An isoleucine lay at the center of the helical binding site on the target, a lysozyme inhibitor LprI family protein from Nostoc sp. The binder was a 125-residue nanobody, numbered sequentially here, not by an antibody scheme. All structures and effects on binding were computed, and none was tested experimentally.

Target sequence: MTLVQKLNCNNAQTQAGINECTELFYQNADKKLNRVYQQLLPTLESYRKQKLIAAQVASIKFRDTNCEFERSRYEGGSIALTIYFGCLENSTKLRTQQLQEYLKADPEFDKNC

Starting nanobody: QVQLVESGGGVVQTGDSLMLSCTVSGHTSSIKTMGWFRQTPRKQREFVAAISRNDGSTIYGNSVKGRFTVSRDNAKNMVYLRMNSLKPEDTAVYFCAVDFMGAVDPSDEAVYAYWGQGTQVTVSS

Folding the sequences together gives this model.
């Protein structure tokens, strides 16, 4: 059994605590991205669905490699994980915004969602 | 990013059982679905099985349903394929793959972002 301590991300003061909180922020952003993606896919005709799938796979690979590039500036430093997860979070939020704009352009989608 | 390495392939006889393993390394916490595909030189890549990392739900290709079982060990970051009642038609290179987007259609190879190098399974008559 792995013991999990509850993080207080309003008051994280150690590098380890900051890193854990930054990873949590990325994980929350990733969950939202996947929810928006799942809302968008069924609104599309089959041929457009295939193009979105390909674009999303490419965006995940770009996000991963770009954030490895950004953190490489700090290799060996304690801040490298904070940089890495912050990059992942920001890139994930930007992609989510793009997908949300696609949802707004679909006349069949209910805006209350 | 993640890396995948398959193992456990080999030459077996018709009716034998075999278990394939796939070790997944890297940033695995975002993985949603882990899948198995297979390829022969003369056919398109075929979906074999997939398992959800979160709740363990499974889906199987029609040609392997009832004979193959996919399972996972999230603590070890491994996915397994138990193959029973093997036939010569099961001869192929078997690939594991992972999906980060949620399994709208886990049988569609296009949804999988990362793939292993493959392991050969040969079933003699």
């Amino acid at each position: 059994m792995t013991l999990v301590q509850k993080l207080n991300c309003n008051n994280a003061q150690t590098q380890a605590g900051i890193n854990e909180c930054t990873e949590l922020f990325y994980q929350n952003a990733d969950k939202k991205l996947n929810r928006v993606y799942q809302q968008l896919l069924p609104t599309l005709e089959s041929y457009r669905k295939q193009k979105l799938i390909a674009a999303q796979v490419a965006s995940i690979k770009f996000r991963d490699t770009n954030c490895e590039f950004e953190r490489s500036r700090y290799e060996g430093g304690s801040i490298a994980l904070t940089i890495y997860f912050g990059c992942l979070e920001n890139s994930t939020k930007l992609r989510t915004q793009q997908l949300q704009e696609y949802l707004k352009a679909d006349p069949e989608f209910d805006k209350n969602c | 990013q993640v890396q995948l390495v398959e193992s456990g392939g080999g030459v077996v006889q018709t009716g034998d059982s075999l278990m394939l393993s796939c070790t997944v390394s890297g940033h695995t916490s975002s993985i949603k679905t882990m899948g198995w595909f297979r390829q022969t030189p003369r056919k398109q890549r075929e979906f074999v099985a997939a398992i959800s990392r979160n709740d363990g739900s499974t889906i199987y290709g029609n040609s392997v349903k009832g004979r193959f079982t996919v399972s996972r060990d999230n603590a070890k970051n491994m996915v397994y394929l138990r193959m029973n009642s093997l036939k010569p038609e099961d001869t192929a290179v078997y690939f594991c793959a992972v999906d980060f987007m949620g399994a709208v259609d886990p049988s569609d190879e296009a949804v999988y972002a990362y793939w292993g190098q493959g392991t050969q399974v040969t079933v003699s008559s």

That isoleucine, target Ile60, was covered by Phe100 and Met101 of the binder's CDR3 loop, while CDR1 reached target Tyr26, Asp30 and Tyr84. Each variant was built from the running best, initially the starting nanobody, and compared with it.

The first variant changed methionine 101 to tyrosine, glycine 102 to glutamine and tyrosine 114 to glutamate. Met101 had rested against target Tyr37, Gln56, Val57 and Ile60, the backbone at 101 and 102 had hydrogen-bonded to target Gln38, and Tyr114 to target Asp64. If tested, the variant was expected to come out behind the running best. It had no reliable placement on the target. Crowding at 101 or repulsion from Asp64 may have contributed, but the mutations were not separated.

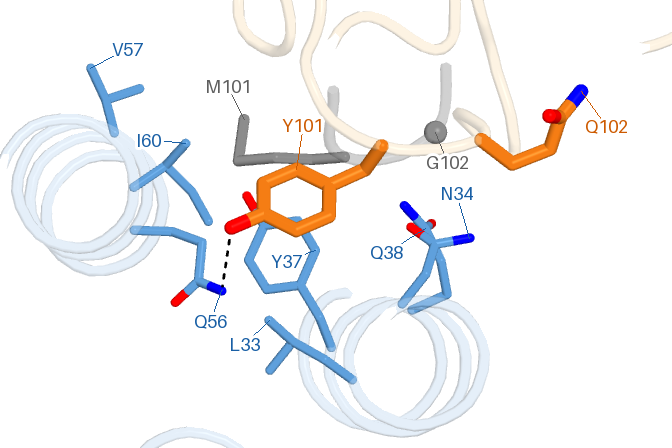
Methionine 101 to tyrosine and glycine 102 to glutamine, with old side chains gray, new ones orange and target residues, including Tyr37, Gln38 and Ile60, blue. Each close-up shows one of several predicted models, with close polar atoms joined by dashes; only those that persist from model to model count as bonds in the text.

Histidine 27 to valine replaced a CDR1 ring that had lain against target Tyr84 and hydrogen-bonded to it. Under this mutation, predicted affinity moved upward, and the variant became the running best. Val27 gave up the hydrogen bond but contacted both target Tyr84 and Phe85, suggesting that this aromatic patch suited a nonpolar partner.

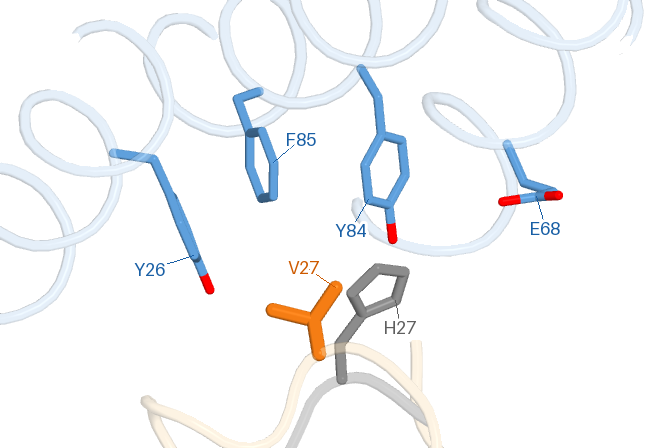
Histidine 27 to valine, with target Tyr26, Glu68, Tyr84 and Phe85.

Phenylalanine 100 to tyrosine added a hydroxyl to a residue that had covered target Ile60 and made a backbone hydrogen bond to target Asn34. It left modeled binding about unchanged and was not adopted. The ring stayed on Ile60, which perhaps mattered more than the lost Asn34 bond.

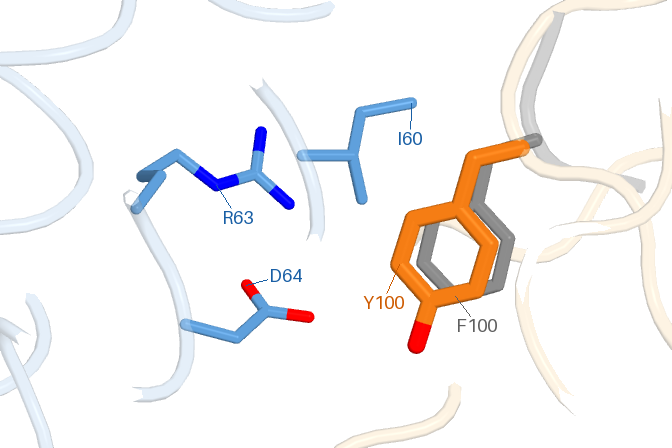
Phenylalanine 100 to tyrosine, with target Ile60, Arg63 and Asp64.

Serine 29 to leucine, phenylalanine 100 to serine and tyrosine 114 to histidine were made together. The old residues had hydrogen-bonded to target Gln27, Asn34 and Asp64, respectively, and Phe100 had also covered target Ile60. As a result of these mutations, much predicted affinity was lost. No dependable binding mode emerged. Replacing two large interface rings was a plausible cause, though no single mutation could be blamed.

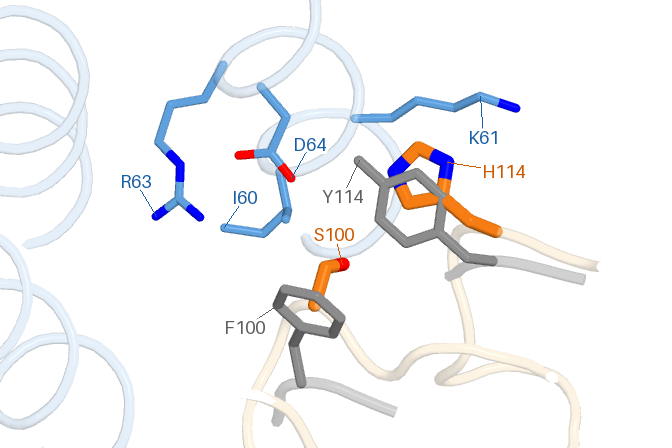
Phenylalanine 100 to serine and tyrosine 114 to histidine, with target Ile60, Lys61, Arg63 and Asp64.

Lysine 32 to serine altered the CDR1 residue that had formed a salt bridge with target Asp30. Modeling indicated greatly impaired binding, and the nanobody's position became uncertain. A short, neutral serine cannot replace that charge pairing, which probably anchored the loop.

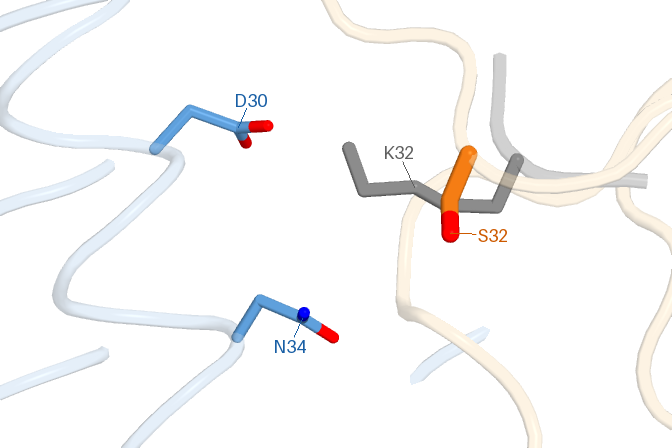
Lysine 32 to serine, with target Asp30 and Asn34.

The next variant combined serine 30 to lysine, aspartate 108 to alanine and valine 111 to leucine. Ser30 had hydrogen-bonded to target Tyr26 and Asp30, binder Asp108 had made no lasting contact, and Val111 had grazed target Ile53 and Val57. In a test, it was expected to fall far behind the running best. The complex could not be modeled with confidence. Lysine may have been too long for the serine's place, but its effect was not isolated.

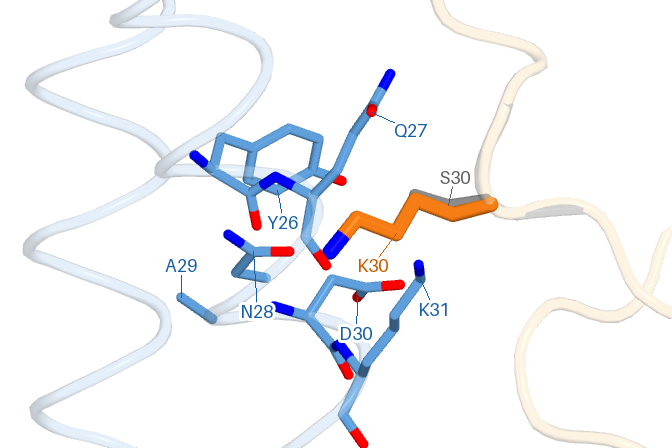
Serine 30 to lysine, laid onto the earlier design's pose, with target residues including Tyr26, Gln27 and Asp30.

Tyrosine 112 to threonine shortened a CDR3 residue that had only brushed target Val57. Computed affinity moved downward, and no convincing pose was found. So light a contact did not explain the loss; the ring may have supported the loop's shape.

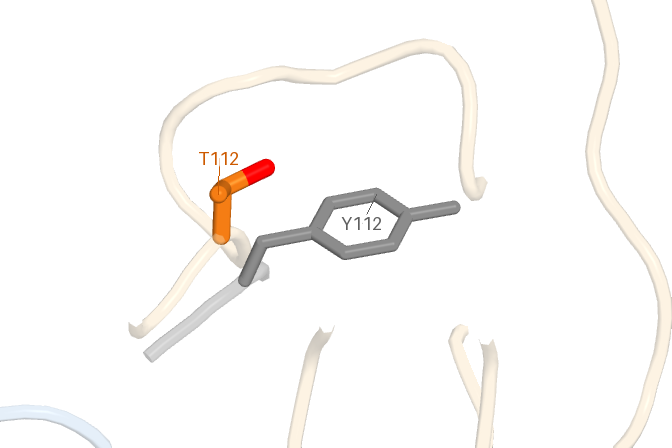
Tyrosine 112 to threonine, with no target residue close enough to be drawn.

Alanine 113 to valine enlarged a side chain that had just reached target Val57 and Lys61. The mutation strengthened predicted binding and was carried forward. Val113 nestled against target Val57, Ile60 and Lys61, with a backbone hydrogen bond to Lys61, although binder Ser29 lost its hydrogen bond to target Gln27. The added methyl groups probably filled nonpolar space that alanine had left open.

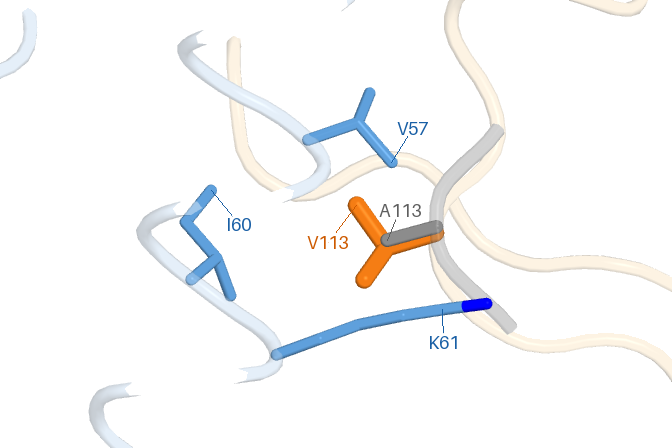
Alanine 113 to valine, with target Val57, Ile60 and Lys61.

Serine 30 to arginine replaced a hydrogen-bond partner of target Tyr26. As a result, a large amount of modeled affinity was lost. Arg30 hardly met Tyr26, binder Ser29 lost contact with target Gln27, and the salt bridge from binder Lys32 to target Asp30 disappeared. A long, positive side chain here seemed to unsettle its neighbors, consistent with the earlier lysine-containing variant.

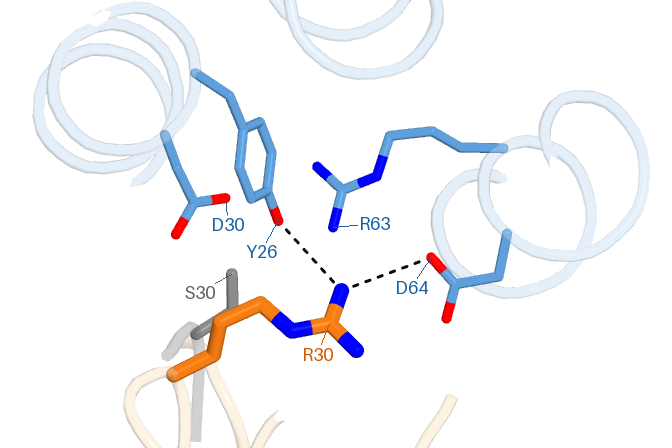
Serine 30 to arginine, with target Tyr26, Asp30, Arg63 and Asp64.

Aspartate 99 to glutamate, phenylalanine 100 to tyrosine and aspartate 108 to asparagine were combined in CDR3. Neither aspartate had touched the target consistently, whereas Phe100 had engaged target Asn34 and Ile60. The prediction was greatly improved binding, and all three mutations entered the running best. Tyr100 kept the phenylalanine's contacts, Glu99 found no stable partner, and Asn108 skimmed target Ile53. These contacts did not explain the gain. Tyr100 alone had been neutral in an earlier background, and no single mutation could be credited.

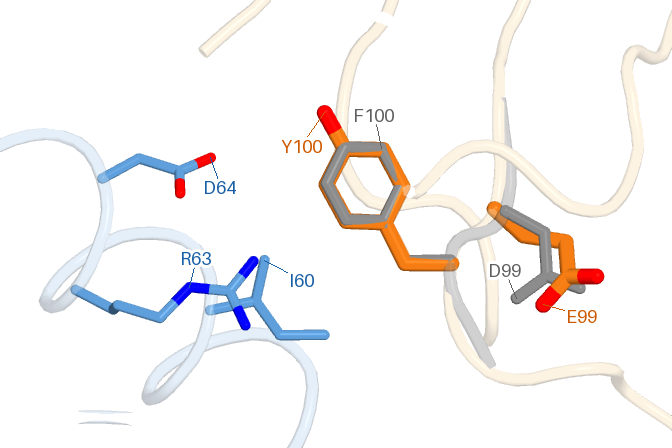
Phenylalanine 100 to tyrosine and aspartate 99 to glutamate, with target Ile60, Arg63 and Asp64.

Valine 111 to glycine removed a side chain in light contact with target Ile53 and Val57. If tested, this variant was expected to trail the running best. Gly111 retained the same faint contacts, so the cost may instead have come from a more flexible loop.

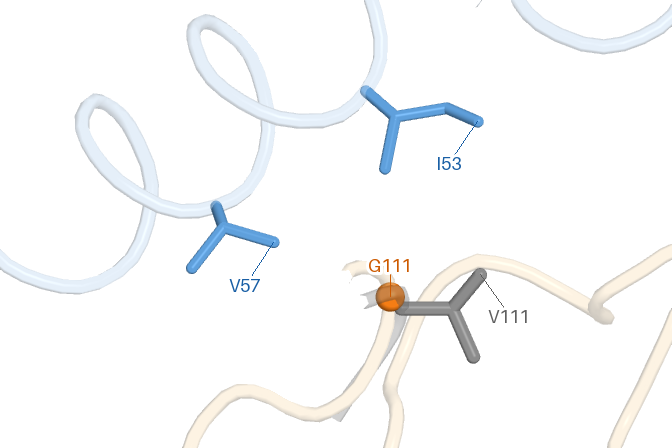
Valine 111 to glycine, with target Ile53 and Val57.

Serine 29 to isoleucine changed a residue that had sat against target Gln27. Under this mutation, predicted affinity moved sharply downward. Ile29 made no persistent contact, binder Val27 left target Phe85, and binder Gln1 lost its contact with target Asp64 and its backbone hydrogen bond to target Tyr84. The bulkier, branched side chain probably disturbed CDR1 and the nearby amino terminus.

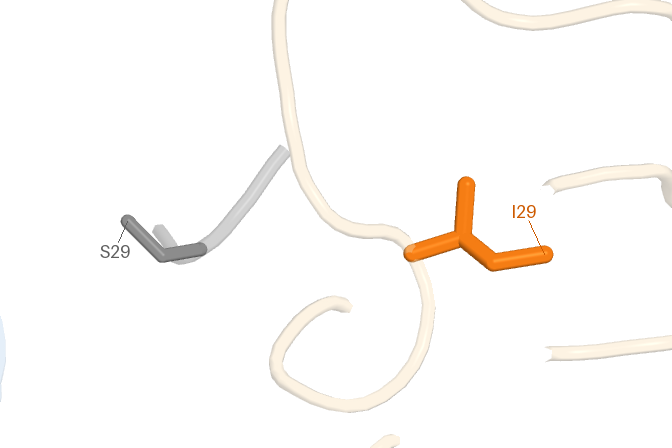
Serine 29 to isoleucine, with the old binder laid onto the new pose and no target residue close enough to be drawn.

Another variant changed serine 29 to arginine, methionine 101 to tyrosine and valine 113 to tryptophan. Ser29 had met target Gln27, Met101 had lain among target Tyr37, Gln56, Val57 and Ile60, and Val113 had contacted target Val57, Ile60 and Lys61. Together the mutations greatly weakened modeled binding, leaving no well-defined pose. Each added bulk, so crowding was likely, although its source was unresolved.

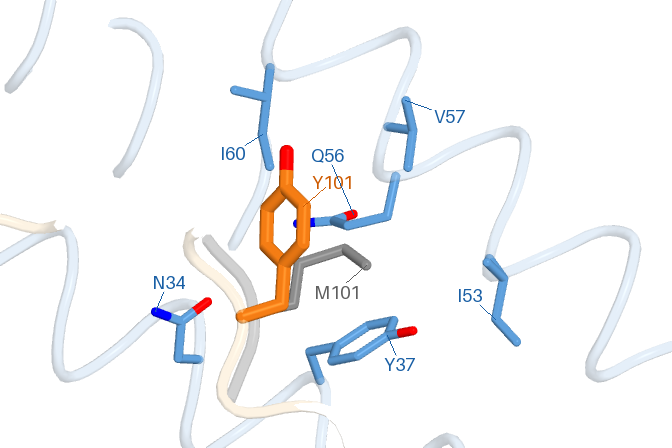
Methionine 101 to tyrosine, laid onto the earlier design's pose, with target residues including Tyr37, Gln56, Val57 and Ile60.

Valine 113 to leucine lengthened the side chain facing target Val57, Ile60 and Lys61. As a result, predicted affinity was lost. Leu113 touched the same residues, so the contacts alone gave no explanation. Valine's compact shape may have fitted better than either the smaller alanine or the longer leucine.

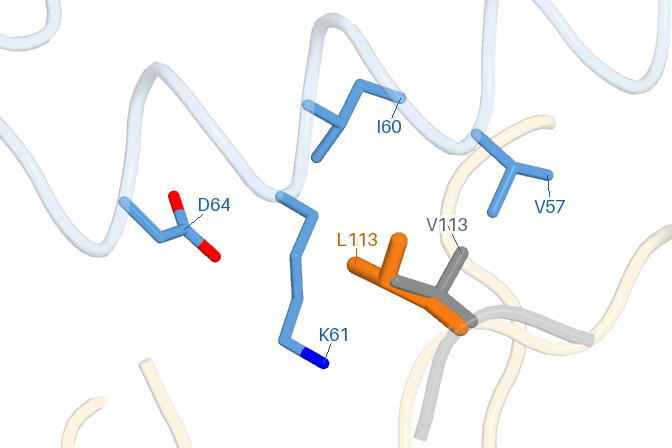
Valine 113 to leucine, with target Val57, Ile60, Lys61 and Asp64.

Tyrosine 114 to glycine replaced the residue hydrogen-bonded to target Asp64. The calculation indicated severely impaired binding. Gly114 no longer engaged the target, and binder Val113 slipped off target Lys61, although binder Gln1 gained contact with target Glu68. The tyrosine probably both supplied a polar link and steadied its neighbor.

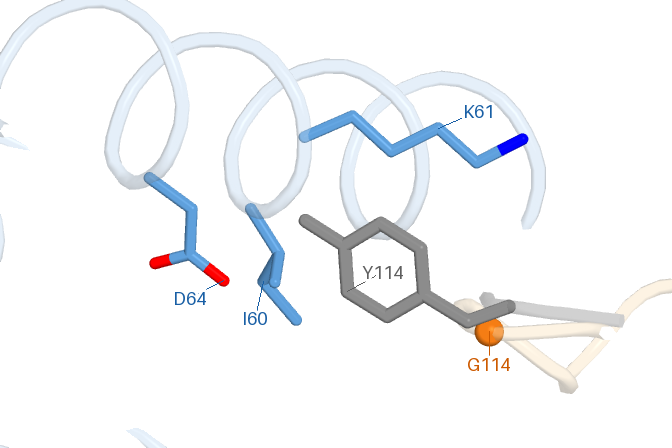
Tyrosine 114 to glycine, with target Ile60, Lys61 and Asp64.

Tyrosine 100 to serine altered the residue that had covered target Ile60 and bonded through its backbone to target Asn34. On testing, it was expected to finish behind the running best. The backbone bond survived, but the Ile60 contact did not. Binder Ser30 also lost its bond to target Tyr26, and binder Gln1 traded target Asp64 for Glu68. An aromatic ring appeared useful for burying the isoleucine.

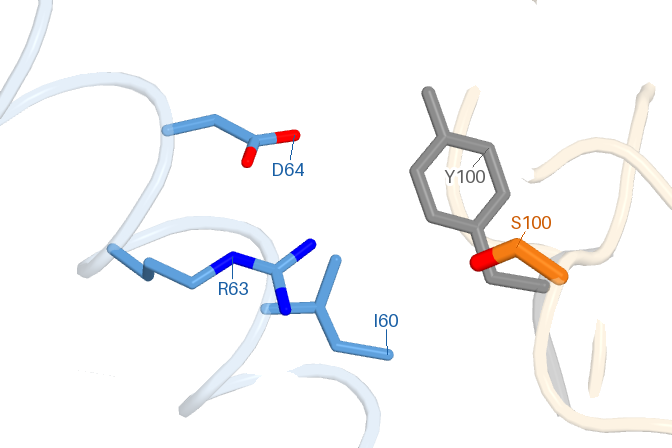
Tyrosine 100 to serine, with target Ile60, Arg63 and Asp64.

Serine 29 to tyrosine introduced a ring where serine had touched target Gln27. Computed affinity moved far downward. The pose shifted, bringing Tyr29 onto target Ile60, binder Thr28 onto target Tyr84 and binder Met101 onto target Asn34. Binder Gln1 and Val27 lost the same contacts as with isoleucine at 29, suggesting that bulk here displaced interactions worth more than any it created.

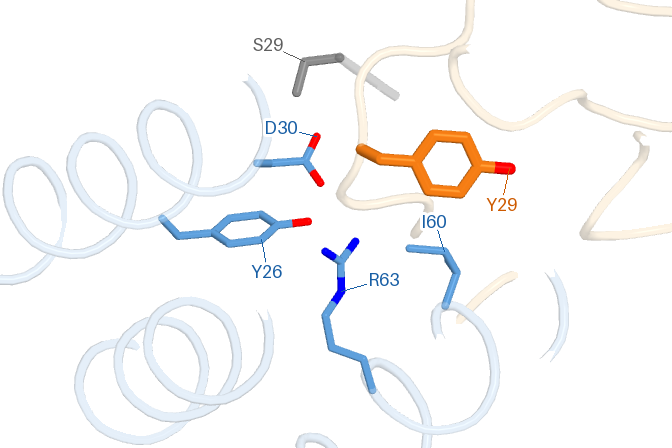
Serine 29 to tyrosine, with the old binder laid onto the new pose, and target Tyr26, Asp30, Ile60 and Arg63.

Alanine 103 to serine added a hydroxyl to a residue in marginal contact with target Gln38. It left predicted binding essentially unchanged and was not retained. Ser103 had no regular target partner, suggesting that this peripheral contact contributed little.

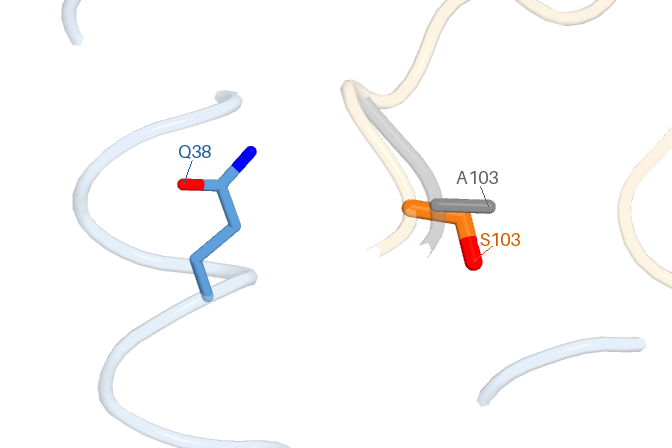
Alanine 103 to serine, with target Gln38.

The best design overall carried histidine 27 to valine, aspartate 99 to glutamate, phenylalanine 100 to tyrosine, aspartate 108 to asparagine and alanine 113 to valine. It was predicted to bind far better than the starting nanobody, with a confidently modeled interface.

Final nanobody: QVQLVESGGGVVQTGDSLMLSCTVSGVTSSIKTMGWFRQTPRKQREFVAAISRNDGSTIYGNSVKGRFTVSRDNAKNMVYLRMNSLKPEDTAVYFCAVEYMGAVDPSNEAVYVYWGQGTQVTVSS

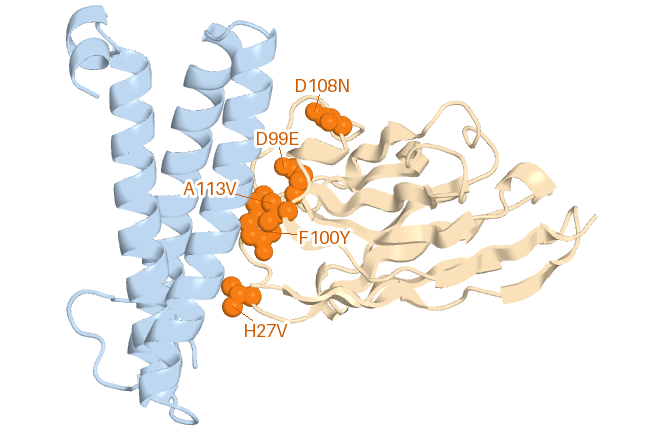
The whole final complex, with the target pale blue, the binder pale orange and side chains that differ from the start as orange spheres.

Against this target, the predictions favored close nonpolar packing around target Val57 and Ile60, supplied by an aromatic ring at binder position 100, methionine at 101 and valine at 113. They also favored valine at 27 against target Tyr84 and Phe85. Polar links surrounded this packing: binder Lys32 to target Asp30, Ser30 to target Tyr26, Tyr114 to target Asp64, and the CDR3 backbone to target Asn34 and Gln38. Binder Glu99, Tyr100 and Asn108 were favored as a set, for reasons the contacts did not reveal.

The predictions disfavored replacing the small serines at binder positions 29 and 30 with bulky residues, going beyond valine's size at 113, and trimming the side chains at 32, 100 or 114. They also disfavored trimming binder Val111 or Tyr112, even though these made little contact with the target.